The target is a large polyvalent protein associated domain-containing protein from Anaerococcus, possibly just one domain of it: MTTLTTNYPYNNIVGKNYDKNLTTKEISKEVKKQAKKLYPEIKISARSEYNAIWINIKVKEENEETKEIRNNIQKLLNSYNYDKGDAMTDYFDSNFYGFVKLELI

The starting binder is a nanobody of 121 residues: QVQLQESGGGLVQAGGSLRLSCAASGRIFRILLMGWYRQAPGKERELVATIIINGYMEYADSVRGRFTIARDNAKNTVYLQMNSLNPEDTAVYYCNAYAKTSGGLFPDDYWGQGTQVTVSS

Predicted structure:
Amino acid sequence: MTTLTTNYPYNNIVGKNYDKNLTTKEISKEVKKQAKKLYPEIKISARSEYNAIWINIKVKEENEETKEIRNNIQKLLNSYNYDKGDAMTDYFDSNFYGFVKLELI
Amino acid sequence: QVQLQESGGGLVQAGGSLRLSCAASGRIFRILLMGWYRQAPGKERELVATIIINGYMEYADSVRGRFTIARDNAKNTVYLQMNSLNPEDTAVYYCNAYAKTSGGLFPDDYWGQGTQVTVSS
Repeated sequence: MTTLTTNYPYNNIVGKNYDKNLTTKEISKEVKKQAKKLYPEIKISARSEYNAIWINIKVKEENEETKEIRNNIQKLLNSYNYDKGDAMTDYFDSNFYGFVKLELI
Repeated sequence: QVQLQESGGGLVQAGGSLRLSCAASGRIFRILLMGWYRQAPGKERELVATIIINGYMEYADSVRGRFTIARDNAKNTVYLQMNSLNPEDTAVYYCNAYAKTSGGLFPDDYWGQGTQVTVSS
């Protein structure tokens, strides 16, 4: 367990599921798997490239319910990451860049 | 809490060039990703190009080699240089930022209102 603070301009968060030995490919697969368990009917895709993870949730509309799903999956993805930064110096350090987005179909 | 303002759209003849700009303002802690999407009438909104805060860029296949994305992190501004335009590039172009606000718990998508790009044959 890590103690975290998020005070502007500083950010120092380590997610509870962070594991230095997990690759972005492994993380993206696991998050997709857990997200499908949480939301069995969602249409979700996950991919990784370099140090980025892209999770797209295909929805018919953007509303409070679909945004809540997006936010919960973003929280799950963030739990595998760390995020340290200083906005005043443009310093930025994280394990990966994770993007959970709604995709209108 | 985040506002995106596009500029640079317009009418251009095929083969021509345009440069789009988009500036983000508001209660911004960090903009992790900026990008451009487009939507032609009767079509789904599609990704054109994105750029992560670390400089990593991604392009749709249809624009690779013709369009160049760049960002100025100090100005929270993203640019799209569009060269060798053809009529299939006609669309409303939307600026997007995936950003965390000061005091926000999660990053969220913010969208501009769009700028029309029309390429005449």

The site spans several target strands and a neighboring helical surface. With each chain numbered sequentially, rather than by an antibody scheme, the target offers an aromatic patch of Trp54, Tyr97 and Phe99, polar residues such as Gln74 and Asn78, and charges including Arg47, Arg70, Asp83 and Lys101. All three binding loops of the nanobody, CDR1, CDR2 and CDR3, reach this site. Every structure and binding effect here is computed, not measured.

What happens if we make Y98H, putting a smaller ring in CDR3?

Result: The replacement is predicted to be tolerated, without benefit, so we keep the starting design. Like the tyrosine, histidine rests against target Phe99, but it lacks the hydrogen bond to target Gln74. New contacts elsewhere, including a salt bridge from binder Lys100 to target Asp83, may compensate.

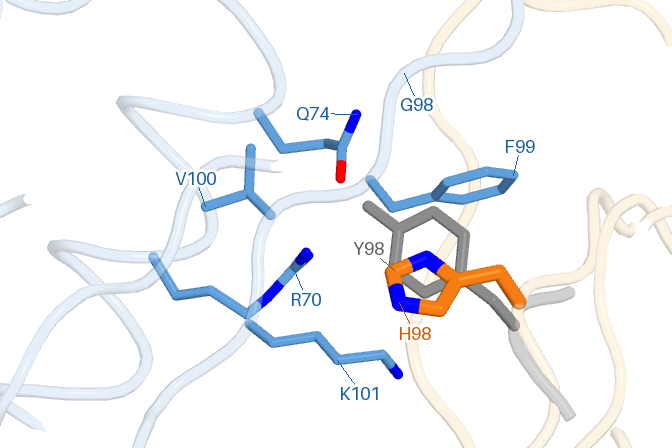
Y98H is shown with the old side chain gray, the new one orange, and target residues including Gln74 and Phe99 blue. Dashes in these pictures mark polar contacts in a single prediction; the text goes by what most predictions agree on, which may be fewer bonds.

How does a small polar side chain fare in CDR2, with I52S?

Result: The calculation strongly disfavors it. Binder Ile52 lies against target Tyr97 and Phe99, whereas the serine design has no reliable placement. Serine probably offers too little hydrocarbon to cover those rings.

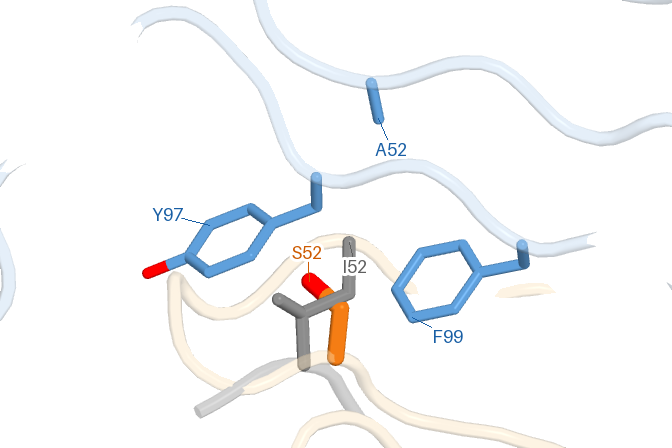
I52S is shown with target Ala52, Tyr97 and Phe99.

What about L33I+Y98S, which moves a side-chain branch in CDR1 and removes a ring in CDR3?

Result: This design is far less likely to bind, by the model. Binder Leu33 originally touches target Trp54 and Phe99, and binder Tyr98 also meets Phe99. With both replaced, the complex becomes uncertain. Poorer packing is plausible, but we cannot separate the two effects.

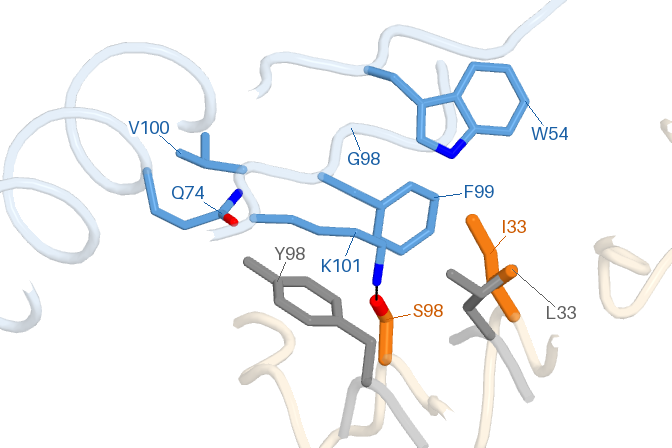
L33I+Y98S appears with target Trp54, Gln74 and Phe99.

And if CDR1 receives an aromatic ring through L33Y alone?

Result: The modelled interaction gets weaker. Leucine's fit against target Trp54 and Phe99 gives way to an unresolved arrangement. Tyrosine may be too bulky or polar here, despite its aromatic neighbors.

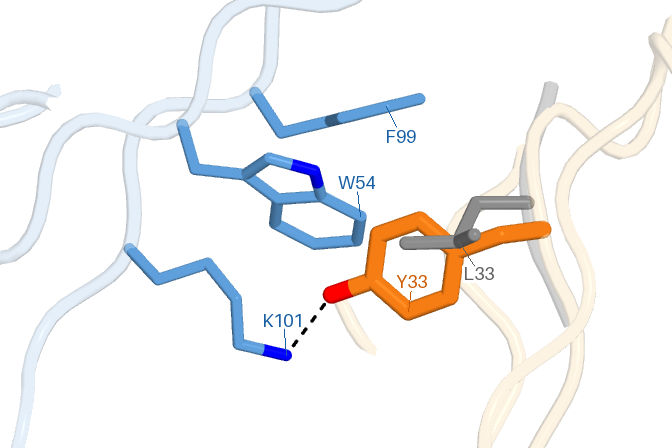
L33Y is drawn with target Trp54, Phe99 and Lys101.

What do you expect from Y98H+S102G, both in CDR3?

Result: The modelled interface is about as good as before, and the starting design stays. Histidine again keeps target Phe99 and gives up the bond to Gln74. At binder position 102, neither serine nor glycine holds a lasting contact, which may explain why little changes.

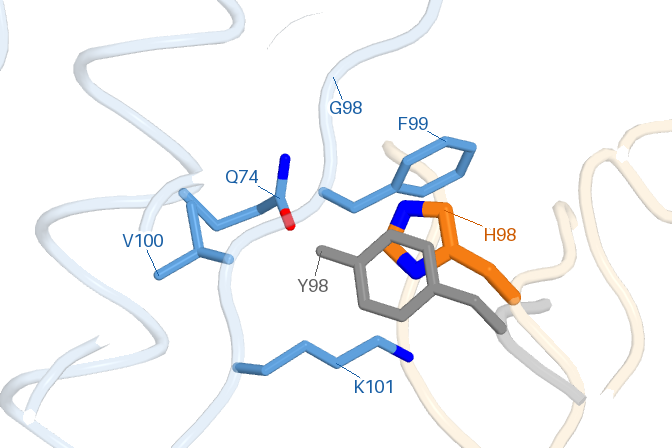
Y98H is shown among target Gln74, Phe99 and Lys101.

Suppose we change CDR1 and CDR3 together with I28L+F106S: what follows?

Result: The modelled interface deteriorates, and the binder cannot be placed with confidence. Binder Ile28 has no stable partner to lose, but Phe106 lies across target Asn71, Gln74 and Lys75. Even polar side chains offer carbon surfaces for packing, so losing the ring is the likelier cause, though it is not isolated.

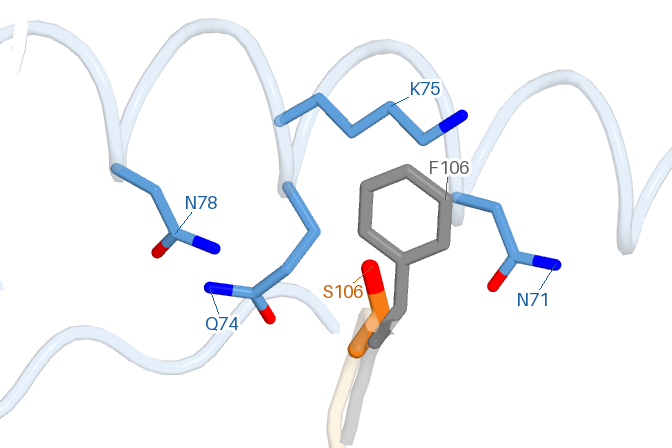
F106S appears with target Asn71, Gln74 and Lys75.

Does an extra methyl group in CDR3, from S102T, matter?

Result: The calculation is essentially indifferent. Threonine reaches target Tyr8, where serine has no persistent contact, but this brings no clear advantage and is not kept.

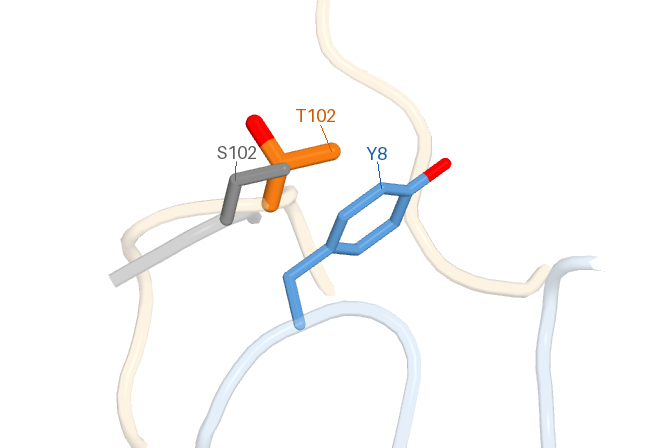
S102T is drawn beside target Tyr8.

How does I53F+Y98H+P107N, spanning CDR2 and CDR3, compare?

Result: The modelled interface improves, making this the best design so far. Binder Pro107 only grazes target Gln74, whereas asparagine hydrogen bonds to it and to the backbone of target Gly98. Binder His98 now sits against target Phe99, Val100 and Lys101, hydrogen bonding to the lysine, and binder position 53 shifts from target Tyr97 to Phe92. The salt bridge from binder Arg30 to target Asp83 is lost.

An amide can donate and accept hydrogen bonds, which proline's ring cannot, so it plausibly suits this polar spot. Still, Y98H alone is neutral and the others are untested singly, so the credit belongs to the set. All three carry forward.

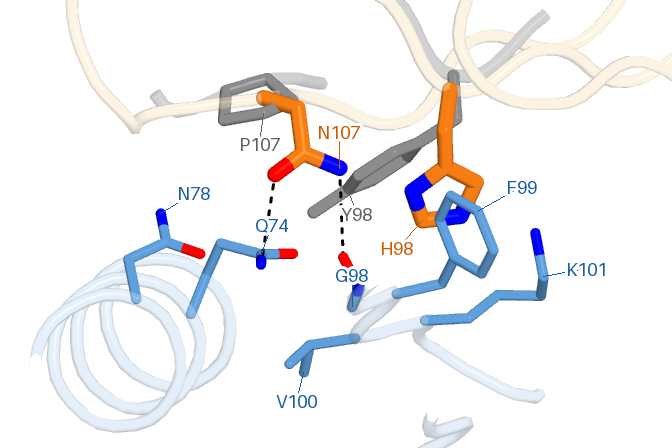
Y98H+P107N is shown with target Gln74, Gly98, Phe99 and Lys101.

On this new background, what does L33V+G104S do in CDR1 and CDR3?

Result: The pair is predicted to be severely damaging, leaving no dependable complex. Valine may fall short of target Phe99, which leucine reaches. Alternatively, binder Gly104, which only brushes target Ile13 and Asp83, may allow a loop shape that serine resists.

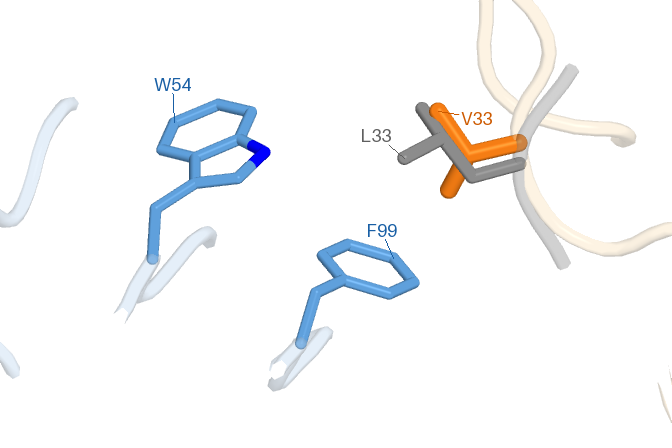
L33V appears with target Trp54 and Phe99.

What if H98S+N107T puts small hydroxyl side chains into CDR3?

Result: The modelled interaction holds about level, and neither replacement is adopted. Binder Ser98 preserves the packing on target Phe99 and the hydrogen bond to Lys101. Binder Thr107 trades asparagine's bonds for a backbone hydrogen bond with target Arg70. Position 98 evidently needs no ring in this setting.

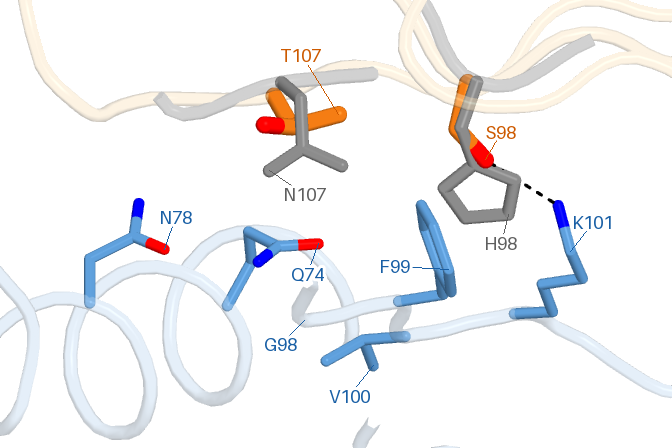
H98S+N107T is drawn with target Gln74, Phe99 and Lys101.

What comes of exchanging a CDR3 charge for a ring, with D109Y?

Result: The modelled interaction gets much stronger, and this becomes the best design so far. Aspartate forms a salt bridge with target Lys101; tyrosine instead lies against target Arg70 and Lys101 and hydrogen bonds to the backbone of Leu102. Binder Asn96 and His98 also lose their bonds to that lysine. Arginine and lysine have long carbon stems, and covering them while reaching the backbone seems worth more than the charge pair.

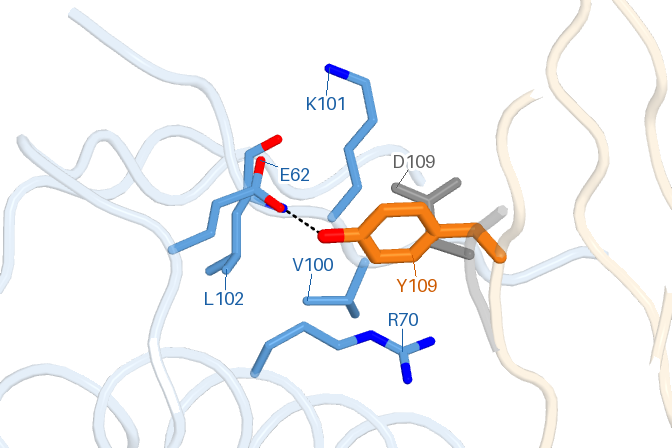
D109Y is shown with target Arg70, Lys101 and Leu102.

Where does F53V+N96M, in CDR2 and at the base of CDR3, take us?

Result: The pair is predicted to be advantageous, and both join the best design so far. Binder Phe53, by now touching target Phe92 and Tyr97, becomes a valine that touches only Tyr97. Neither asparagine nor methionine at binder position 96 steadily engages the target. The contacts do not explain this gain.

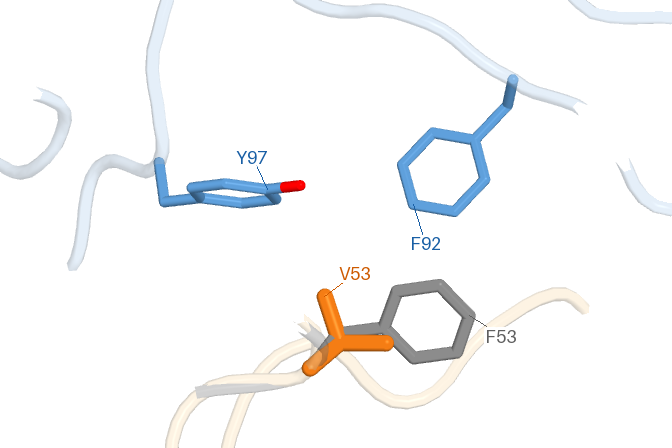
F53V appears with target Phe92 and Tyr97.

How does the model respond to F29L in CDR1?

Result: Binding is about equally likely, by the model, so phenylalanine stays. Its contact with target Asn11 disappears with leucine, suggesting that it contributes little.

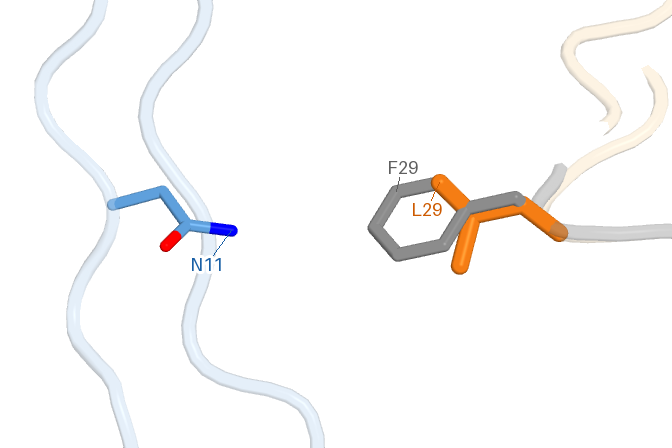
F29L is drawn beside target Asn11.

What happens when Y109H swaps one CDR3 ring for another?

Result: The modelled interface deteriorates sharply. Yet histidine retains the packing on target Arg70 and Lys101 and the bond to the Leu102 backbone. Nearby, binder Asn107 loses its hold on target Gln74. Tyrosine's larger ring may cover the site better, but the contacts alone do not account for so large a drop.

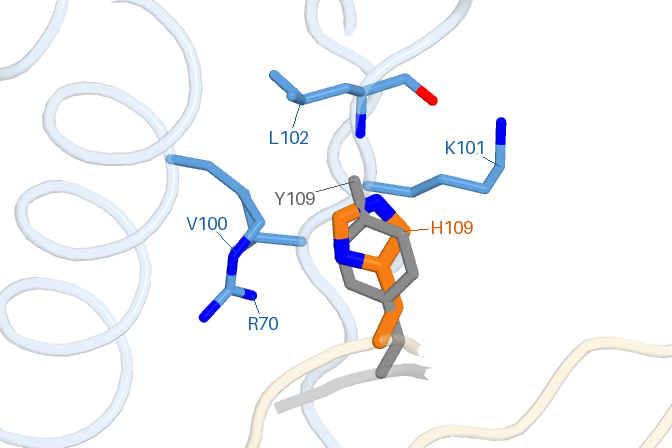
Y109H is shown with target Arg70, Lys101 and Leu102.

What if a CDR3 glycine gains a side chain, through G103N?

Result: It is predicted to be tolerated, with no gain, and is not retained. Glycine's backbone hydrogen bond with target Asn11 gives way to one from asparagine, apparently an even trade, although binder Leu105 slips off target Asp83.

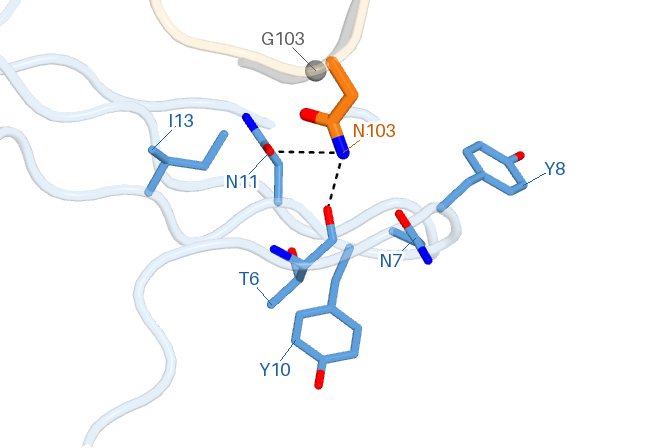
G103N appears with target Tyr8, Asn11 and Ile13.

Does the altered branching of L105I in CDR3 make a difference?

Result: The calculation has no real preference, so leucine remains. Isoleucine keeps target Ile13, Asn78 and Asp83, but loses Tyr82 and the backbone bond with Asn78. Binder Asn107 again lets go of target Gln74, so that loss alone is unlikely to explain the Y109H outcome.

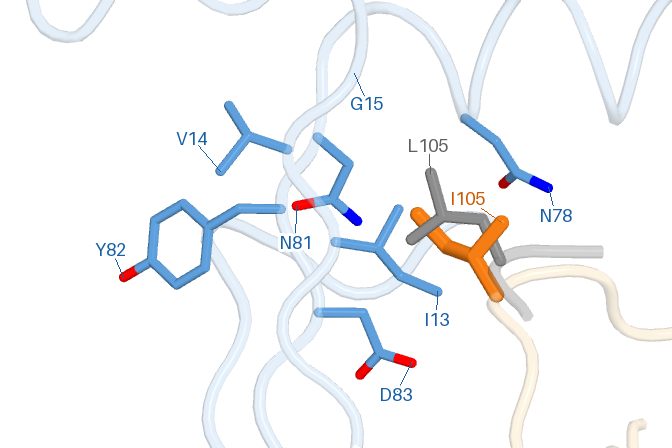
L105I is drawn with target Ile13, Asn78, Tyr82 and Asp83.

What would you predict for Y56R+L105Q+N107H, across CDR2 and CDR3?

Result: This design is heavily disfavored by the calculation, and the binder sits differently. Binder Tyr56 hydrogen bonds to target Glu49, while arginine merely skims target Phe92. Glutamine keeps none of the packing of binder Leu105, and binder His107 exchanges asparagine's hydrogen bonds for glancing contact with target Asn78 and Asp83. No single replacement can take the blame.

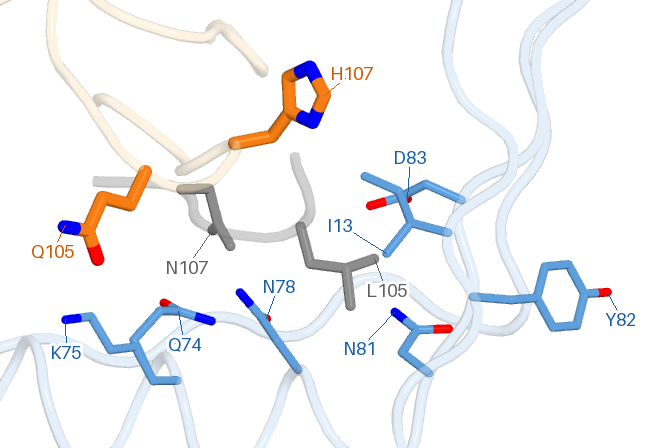
L105Q+N107H is shown with target Ile13, Gln74, Asn78 and Asp83.

How does G104S+Y109R fare, bringing a positive charge into CDR3?

Result: By the model, binding becomes much less likely, with no trustworthy arrangement. Arginine may be repelled by target Arg70 and Lys101, where tyrosine packs. However, G104S also appears in the earlier disfavored pair with L33V and could contribute.

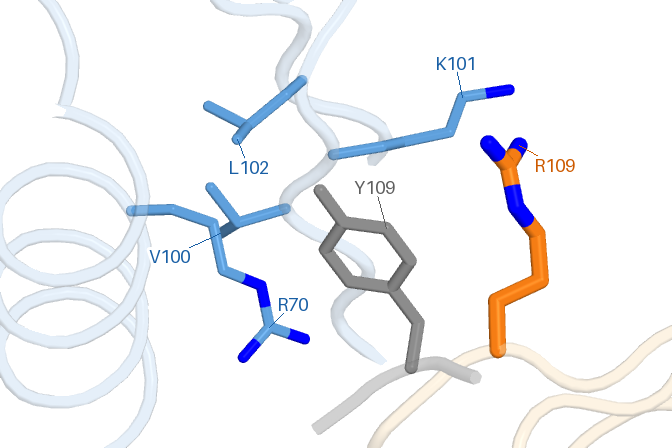
Y109R appears with target Arg70, Lys101 and Leu102.

The best design overall is I53V+N96M+Y98H+P107N+D109Y, strongly favored over the start and with a confidently predicted interface: QVQLQESGGGLVQAGGSLRLSCAASGRIFRILLMGWYRQAPGKERELVATIIVNGYMEYADSVRGRFTIARDNAKNTVYLQMNSLNPEDTAVYYCMAHAKTSGGLFNDYYWGQGTQVTVSS

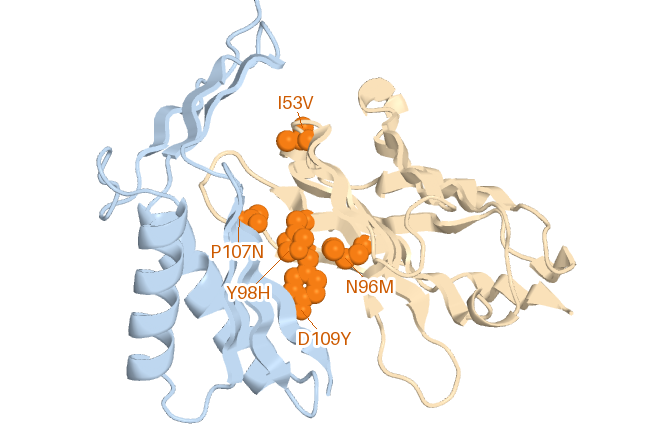
The final complex shows the target in pale blue, the binder in pale orange, and side chains that differ from the start as orange spheres.

So what does this target want from a binder? The predictions most clearly favor tyrosine at binder position 109, lying against target Arg70 and Lys101 and bonding to the Leu102 backbone. They also favor aliphatic side chains over target Tyr97 and Phe99, supplied by binder Leu33 and Ile52, with Val53 alongside.

In CDR3, the favored design presents hydrophobic Leu105, for which isoleucine also serves, aromatic Phe106 against the helical surface, and hydrogen-bonding Asn107. Salt bridges join binder Arg30 and Lys100 to target Asp83, binder Glu58 to target Arg47, and binder Asp108 to target Arg70, though these binder residues are never varied. Binder positions 29, 98, 102 and 103 appear more forgiving.

The predictions argue against serine at binder position 52, tyrosine at 33, and histidine or aspartate at 109. With less certainty, because the replacements come in combinations, they also discourage isoleucine or valine at 33, serine at 104 or 106, arginine at 109, and Y56R+L105Q+N107H.